# Designing a minibinder against an alpha-2,3-sialyltransferase

Target, an alpha-2,3-sialyltransferase from Campylobacterales: MQNVIIAGNGPSLQSINYQRLPKKYDIFRCNQLYFEDKYYLGKNIKATFFNPYPFLQQYHTAKQLVFNNEYKIENIFCSTFNLPFIEKDNFINKFYDFFPDAKLGHKIIENLKEFYSYIKYNEIYLNKRITSGIYMCAIAVALGYRNIYLYGIDFYEGEIIYPFEAMSKNIKKHFLG

Starting binder: MSEIEIIIEYDEIVIKIGNDDDDDEEETIRIIILDDLDEEKKPKIIEEIEFFVRVKRRQLRRR

Predicted complex (target, then binder):
């Protein structure tokens, strides 16, 4: 498949120009897609992408959605090198013990050598993550898609609160108090 | 010669990788952003997209 639609949850979902879309495409979605008021791109989803902090909750929500026939989800990706509740030394094995039907997005991005090093350095040493939109797009390129259409994606950078940064602030208050 | 073209039309960002030898469309990567992007955010977004697309281009050229 050469075509993928990557859709977040932003307001441009309501203004999708379906006539500009190719005849055949895969669909990537992310985060709280299940709060949409209608199936803007249908219910057949090639991949969902969940951020690390809410991953436990969103993984099980995704499993429930599939069980209830509300969506068909082929792949569930987590976009992290670690999770706060999983020890780093055994992360890969323990991740699959907790989430047997999930995949690590970083295992796909490894094919983009220098870019993989860039995101790894930023995440591990600078505590900064690229935006979900950039992440999903990089995954699509790494998987061999050639035409990538992005809708409803907000791109946060710099001063924008990431899930990790918000979580870190709360943890610091708790332990420093 | 392969090249990357970044084209912004109607608030779209189109990034192409191709050759100048009547390339197969399979070698072209097009990334179309259909959101109304904040002008202050555009440079960083383009920079990061260009980065992973350039890495992919180098891999395709090795074949």
């Amino acid at each position: 498949m050469q075509n993928v639609i990557i859709a977040g949850n932003g307001p441009s979902l309501q203004s999708i120009n379906y006539q500009r879309l190719p005849k055949k495409y895969d669909i990537f979605r992310c985060n709280q897609l299940y709060f949409e008021d209608k199936y803007y791109l249908g219910k057949n989803i090639k991949a969902t992408f969940f951020n690390p902090y809410p991953f436990l909750q969103q993984y099980h929500t995704a499993k429930q959605l599939v069980f209830n026939n509300e969506y068909k989800i082929e792949n569930i990706f987590c976009s992290t090198f670690n999770l706060p509740f999983i020890e780093k030394d055994n992360f890969i094995n323990k991740f699959y013990d907790f989430f047997p039907d999930a995949k690590l997005g970083h295992k796909i991005i490894e094919n983009l050598k220098e870019f993989y090093s860039y995101i790894k350095y930023n995440e591990i040493y600078l505590n900064k993550r690229i935006t979900s939109g950039i992440y999903m797009c990089a995954i699509a390129v790494a998987l061999g898609y050639r035409n990538i259409y992005l809708y409803g994606i907000d791109f946060y950078e710099g001063e924008i609160i990431y899930p990790f940064e918000a979580m870190s602030k709360n943890i610091k208050k708790h332990f420093l108090g | 010669m392969s090249e990357i073209e970044i084209i912004i039309e109607y608030d779209e960002i189109v990034i192409k990788i191709g050759n100048d030898d009547d390339d197969d469309e399979e070698e072209t990567i097009r990334i179309i952003i259909l959101d109304d992007l904040d002008e202050e955010k555009k440079p960083k977004i383009i920079e990061e997209i260009e980065f992973f697309v350039r890495v992919k281009r180098r891999q395709l050229r090795r074949r």

All structures and changes in binding described here are computed, not measured.

## Step 1. Ile49→Leu

With Ile49→Leu, the binder likely ranks below the reference (the best design so far, here the starting sequence). Either side chain reaches from the binder's helix to target Ile134. Elsewhere, binder Glu48 loses its hydrogen bond to target Tyr118, and binder Asp35 draws away from target Gly152 and Ile153, which may account for the decline. Ile49 stays.

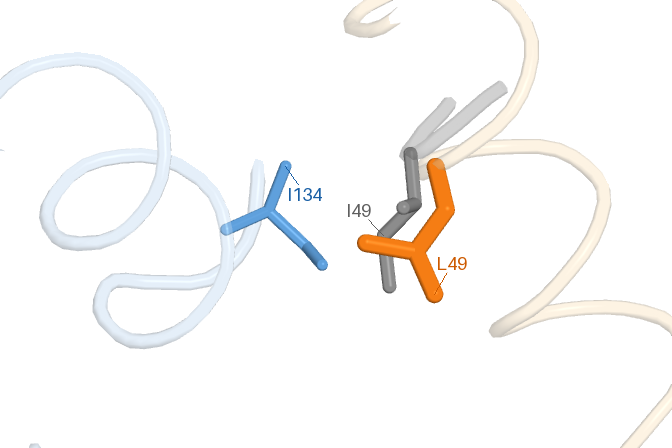
Ile49→Leu beside target Ile134, with the old side chain gray, the new one orange and target residues blue. Each close-up shows one of several predicted models, with close polar atoms joined by dashes; a bond that most other predictions lack is treated as absent in the text.

## Step 2. Pro43→Lys + Val55→Leu + Lys56→Ile

Following Pro43→Lys + Val55→Leu + Lys56→Ile, predicted binding is greatly enhanced. All three lie in the helix, and the binder shifts on the target. Where Val55 met target Leu112 and Glu114, Leu55 meets Glu114, Phe115 and Tyr118. Ile56 keeps the lysine's contacts with target Leu112 and Val141 and adds Phe115. Position 43 has no lasting target contact before or after.

A larger nonpolar side chain and the removal of a charge plausibly suit this hydrophobic patch, although no single mutation can be credited. This design becomes the reference.

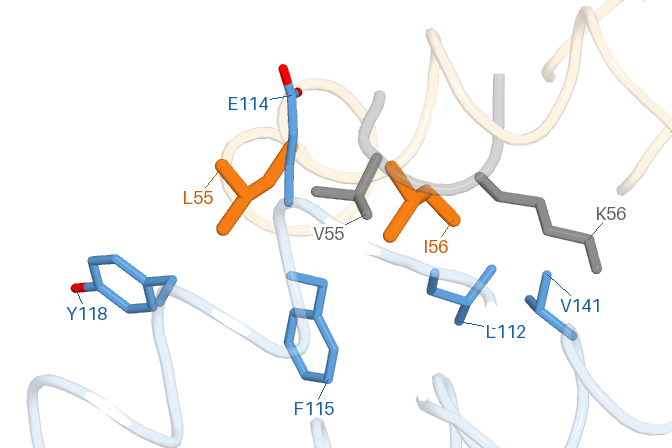
Val55→Leu and Lys56→Ile near target Leu112, Glu114, Phe115, Tyr118 and Val141, with the old binder laid onto the new pose.

## Step 3. Glu27→Asp + Gln59→Asn + Arg63→His

The predicted interface with Glu27→Asp + Gln59→Asn + Arg63→His is likely poorer than that of the reference. In the binder's third strand, the shorter Asp27 loses glutamate's salt bridge to target Arg146. In the helix, Asn59 still touches target Leu112, but hydrogen-bonds to the backbone of Lys113 instead of Glu114. Terminal residue 63 stays clear of the target. Either shortening could be responsible, and none of the three is kept.

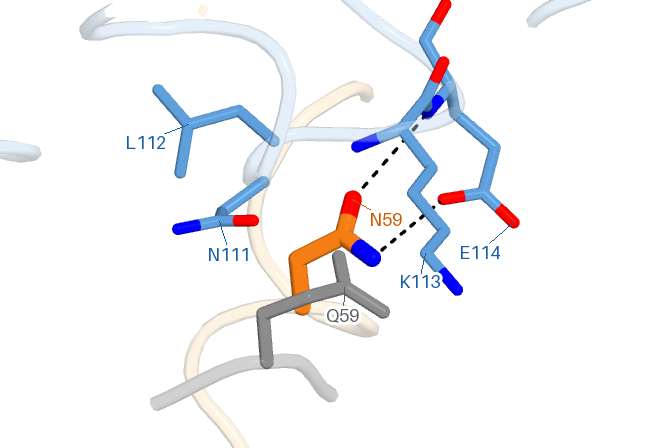
Gln59→Asn beside target Asn111, Leu112, Lys113 and Glu114.

## Step 4. Ile32→Asn + Ile45→Lys + Gln59→Thr

The Ile32→Asn + Ile45→Lys + Gln59→Thr variant is expected to bind much less tightly than the reference. Asn32 preserves the third strand's backbone pairing with target Ile148 and Leu150, but sets a polar group against Tyr149. In the helix, Ile45 only grazed target Ile153 and Tyr156, whereas Lys45 forms a salt bridge with Asp154. Thr59 moves its hydrogen bond as Asn59 did. The new polar contacts may not repay the loss of nonpolar surface, though the effects cannot be separated. The reference stands.

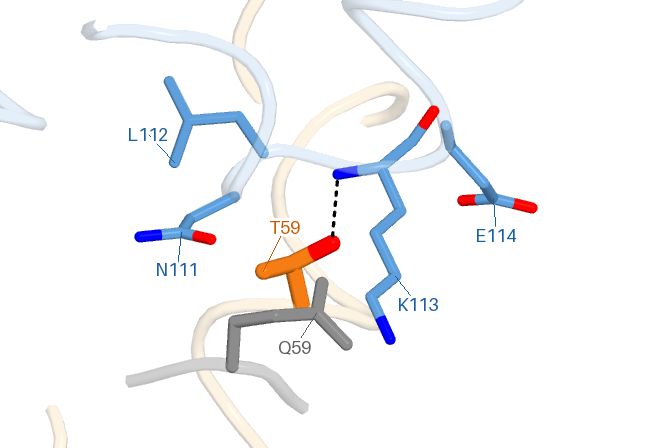
Gln59→Thr beside target Asn111, Leu112, Lys113 and Glu114.

## Step 5. Asp35→Trp

With Asp35→Trp, the binder likely ranks far below the reference. Asp35, in the loop after the third strand, hydrogen-bonds to target Ser12 and the backbone of Gly152. Tryptophan leans against Ser12, Leu150 and Tyr151 but makes neither bond, and binder Leu34 loses its backbone pairing with Leu150. The site appears to suit a small hydrogen-bond acceptor, despite the like charge of target Asp154 nearby. Asp35 stays.

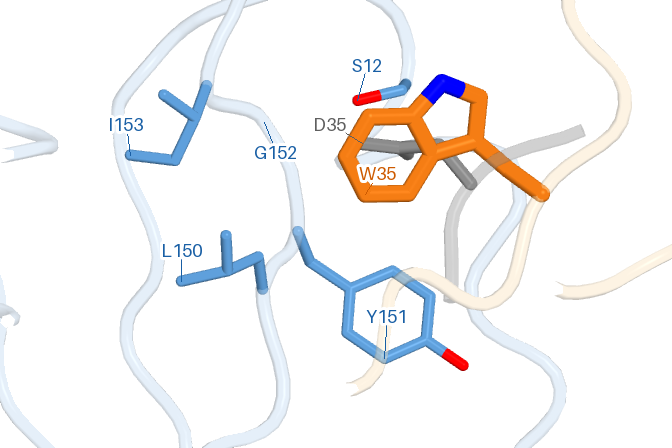
Asp35→Trp among target Ser12, Leu150, Tyr151, Gly152 and Ile153.

## Step 6. Leu55→Ile

Following Leu55→Ile, predicted binding is essentially unaltered. Both isomers reach from the helix to target Glu114, Phe115 and Tyr118, so nonpolar bulk seems to matter more here than where the side chain branches. The reference keeps Leu55.

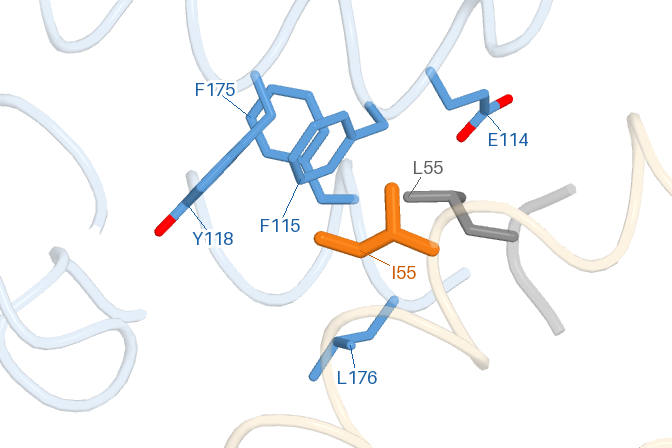
Leu55→Ile with target Glu114, Phe115, Tyr118, Phe175 and Leu176.

## Step 7. Glu27→Lys

The predicted interface with Glu27→Lys is likely poorer than that of the reference. The salt bridge to target Arg146 disappears, and the lysine, now sharing the arginine's charge, hardly reaches it. No other contact changes. Together with step 3, this suggests that the position benefits from both the charge and the length of glutamate, which is retained.

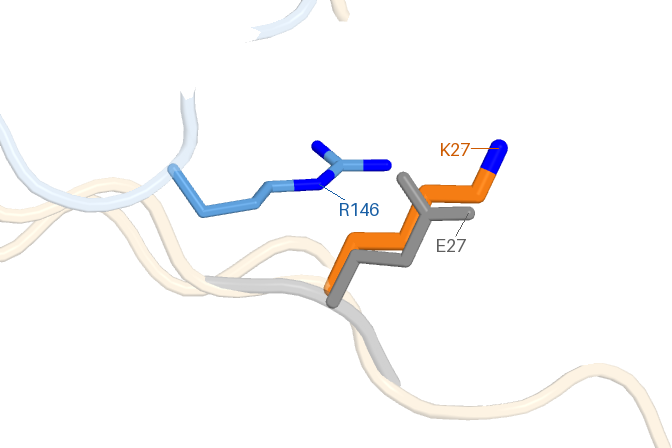
Glu27→Lys beside target Arg146.

## Step 8. Ile8→Val

Taken alone, the Ile8→Val variant is predicted to bind more tightly than the reference. Residue 8 lies in the binder's first strand, and neither side chain holds a contact with the target. Binder Leu37 gains a contact with target Asp154, while binder Asp11 loses a salt bridge to target Arg20. These changes do not clearly explain the gain, which may be indirect. This design becomes the reference.

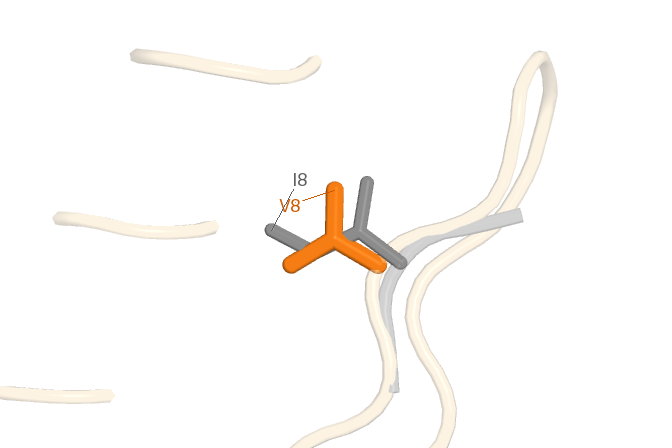
Ile8→Val, with no target residue close enough to be drawn.

## Step 9. Ile49→Leu

With Ile49→Leu, the binder likely ranks alongside the reference. Ile49 now only brushes target Ile134 and Leu150. Leucine settles against both, but binder Leu34 loses its backbone hydrogen bond to target Arg20. The same mutation was unfavorable in step 1, so its effect evidently depends on the surrounding sequence and pose. Ile49 stays.

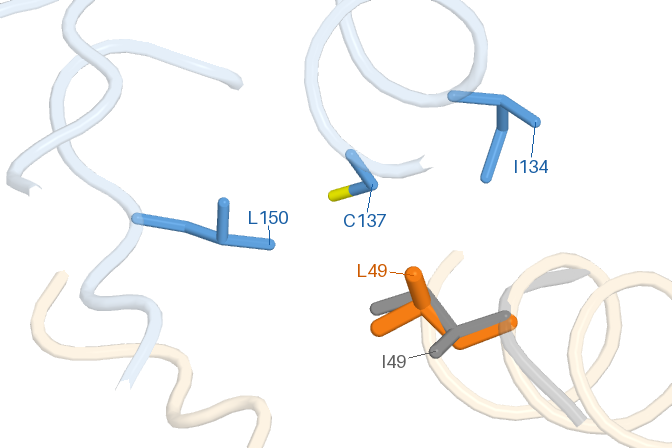
Ile49→Leu near target Ile134, Cys137 and Leu150, with the old binder laid onto the new pose.

## Step 10. Ile29→Leu

Following Ile29→Leu, predicted binding is reduced. Both side chains extend from the third strand to target Val141 and Arg146, but hydrogen bonds are lost from binder Leu34 to target Arg20 and from binder Gln59 to target Lys113. Isoleucine, branched at its β-carbon, generally favors strands and may hold this one in better position. The mutation is dropped.

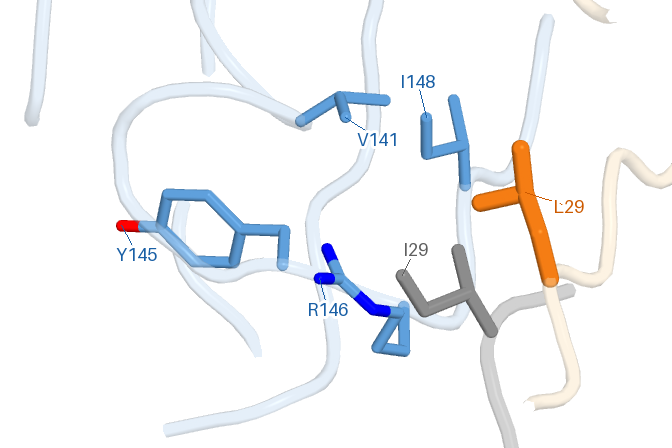
Ile29→Leu beside target Val141, Tyr145, Arg146 and Ile148.

## Step 11. Lys41→Glu + Lys44→Arg + Glu48→Ala

The predicted interface with Lys41→Glu + Lys44→Arg + Glu48→Ala is likely much poorer than that of the reference. All three are helix positions. Lys41 donated a hydrogen bond to the backbone of target Asp154, whereas Glu41 merely skims Tyr156. Residue 44 remains out of contact, and Ala48 touches target Tyr162 where glutamate had no stable partner. Losing the lysine's bond and adding negative charge near Asp154 is a plausible cause, but it is not tested separately. The reference is unchanged.

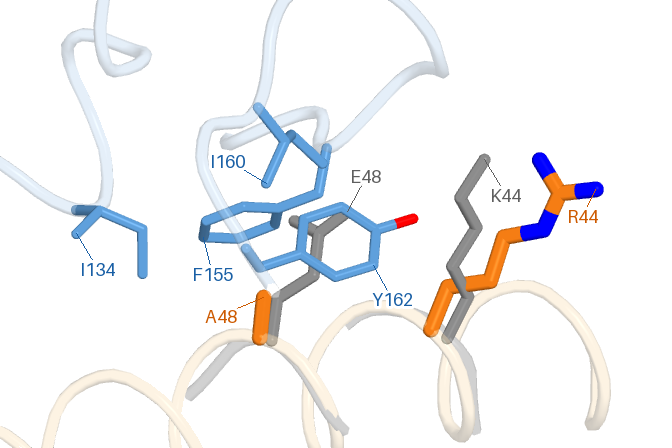
Glu48→Ala and Lys44→Arg with target Ile134, Phe155, Ile160 and Tyr162, the old binder laid onto the new pose.

## Step 12. Gln59→Val

Taken alone, the Gln59→Val variant is predicted to bind less tightly than the reference. Near the end of the helix, Gln59 touches target Leu112 and hydrogen-bonds to the backbone of Lys113. Valine contacts both but lacks the bond. Asparagine and threonine made such a bond in steps 3 and 4, yet other mutations obscure their effects. Gln59 stays, its polar tip probably being useful.

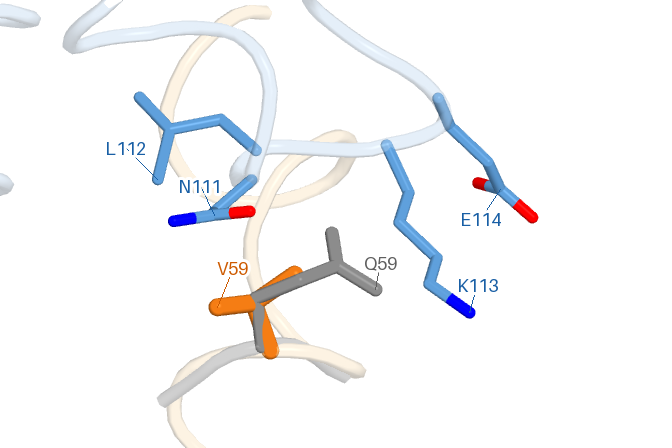
Gln59→Val beside target Asn111, Leu112, Lys113 and Glu114.

## Step 13. Ile29→Leu + Glu50→Tyr + Phe51→Asn

With Ile29→Leu + Glu50→Tyr + Phe51→Asn, the binder likely ranks below the reference. Leu29 again meets target Val141 and Arg146. In the helix, residue 50 engages the target in neither form, and Asn51 gives up phenylalanine's contact with target Tyr118. Because Ile29→Leu is unfavorable alone, the result cannot be assigned to the lost ring. None is carried forward.

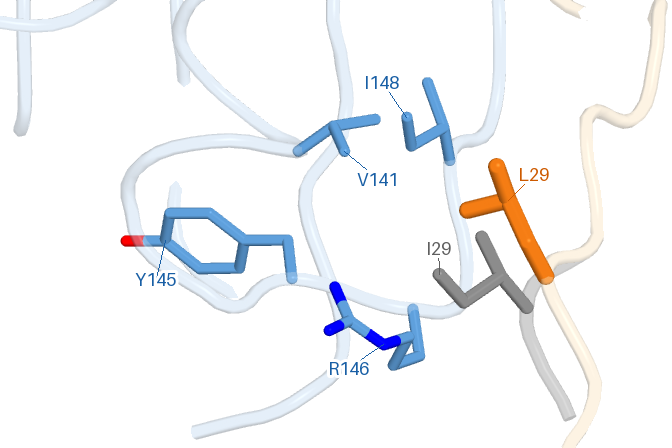
Ile29→Leu with target Val141, Tyr145, Arg146 and Ile148.

## Step 14. Ile29→Thr

Following Ile29→Thr, predicted binding is greatly reduced. Threonine keeps the contact with target Arg146 but loses Val141, and the salt bridge from binder Glu27 to Arg146 also breaks. Threonine has isoleucine's β-branch but is smaller and polar, while leucine has its bulk without that branch. The position seems to need both features, especially the nonpolar bulk. Ile29 stays.

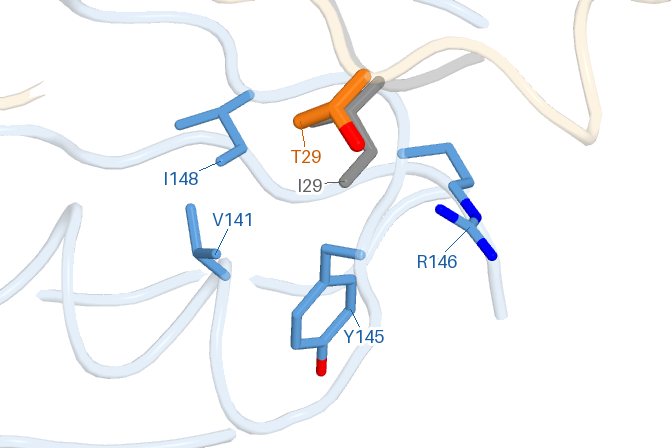
Ile29→Thr beside target Val141, Tyr145, Arg146 and Ile148.

## Step 15. Ile56→Met

The predicted interface with Ile56→Met is likely about equal to that of the reference. Methionine keeps the helix in touch with target Leu112 and Phe115 and trades Val141 for Ala138. This patch apparently accepts more than one nonpolar shape. The reference keeps Ile56.

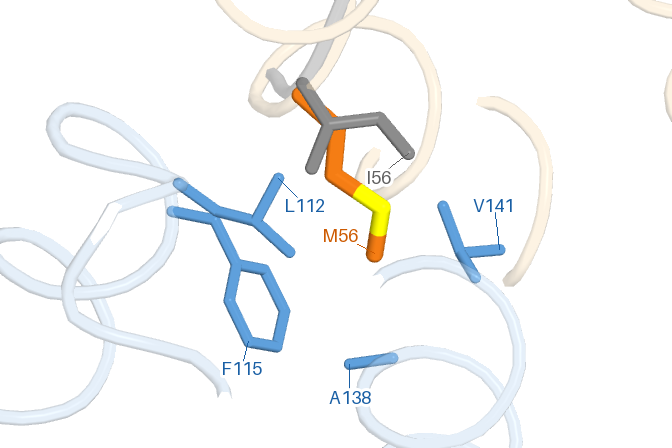
Ile56→Met among target Leu112, Phe115, Ala138 and Val141.

## Step 16. Ile31→Ala

Taken alone, the Ile31→Ala variant is expected to bind far less tightly than the reference. Ile31 projects from the third strand onto target Ile148 and Leu150, whereas alanine scarcely reaches Ile148. Binder Leu34 and Asp35 also lose hydrogen bonds to target Arg20 and Ile153, respectively. The truncation probably leaves a cavity beside the paired strands, and it is not kept.

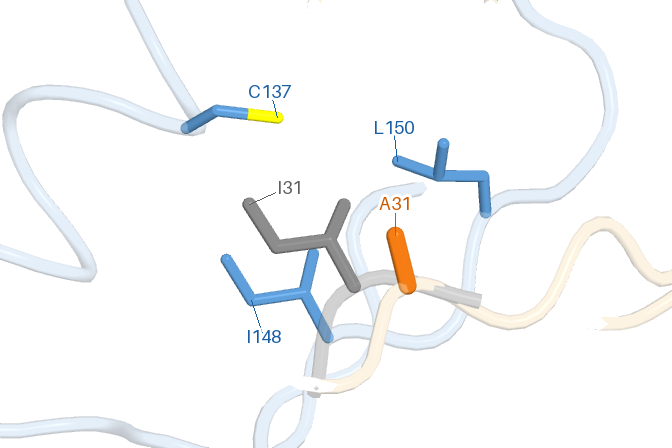
Ile31→Ala beside target Cys137, Ile148 and Leu150.

## What the predictions favor

The best design is the reference from step 8, carrying Ile8→Val + Pro43→Lys + Val55→Leu + Lys56→Ile. It is predicted to bind far better than the starting binder, and its interface is modelled with confidence.

Final binder: MSEIEIIVEYDEIVIKIGNDDDDDEEETIRIIILDDLDEEKKKKIIEEIEFFVRLIRRQLRRR

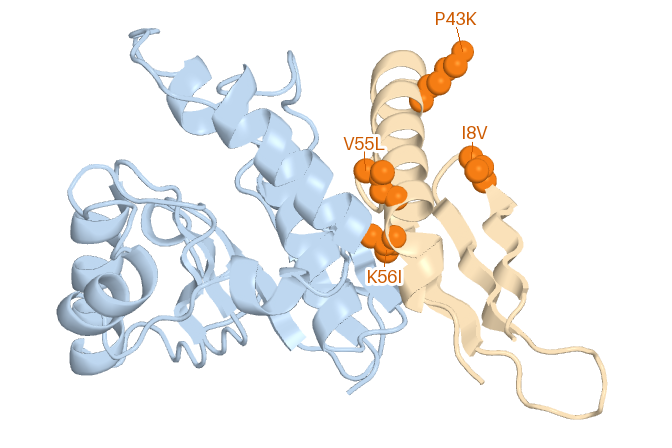
The final complex, with the target pale blue, the binder pale orange and the side chains that differ from the start as orange spheres.

The predictions favor a binder that pairs a strand with the target's own: the backbones of binder residues 30, 32 and 34 hydrogen-bond to target Arg146, Ile148 and Leu150. Along this strand, isoleucine is preferred at 29, facing target Val141, and at 31, facing Ile148 and Leu150.

The binder's helix covers the hydrophobic surface around target Leu112, Phe115, Tyr118 and Val141. Leucine or isoleucine serves at 55, and isoleucine or methionine at 56. Binder Phe52 lies centrally, against target Phe115, Ile134, Cys137, Ala138 and Val141, although it was never varied.

Around these nonpolar contacts, the predictions favor binder Glu27 opposite target Arg146, Asp35 beside target Ser12 and Gly152, and Gln59 at the backbone of target Lys113. Support for binder Lys41 is less direct. The predictions argue against a small or polar residue at 29, a truncated side chain at 31, a positive charge at 27 and a bulky aromatic ring at 35.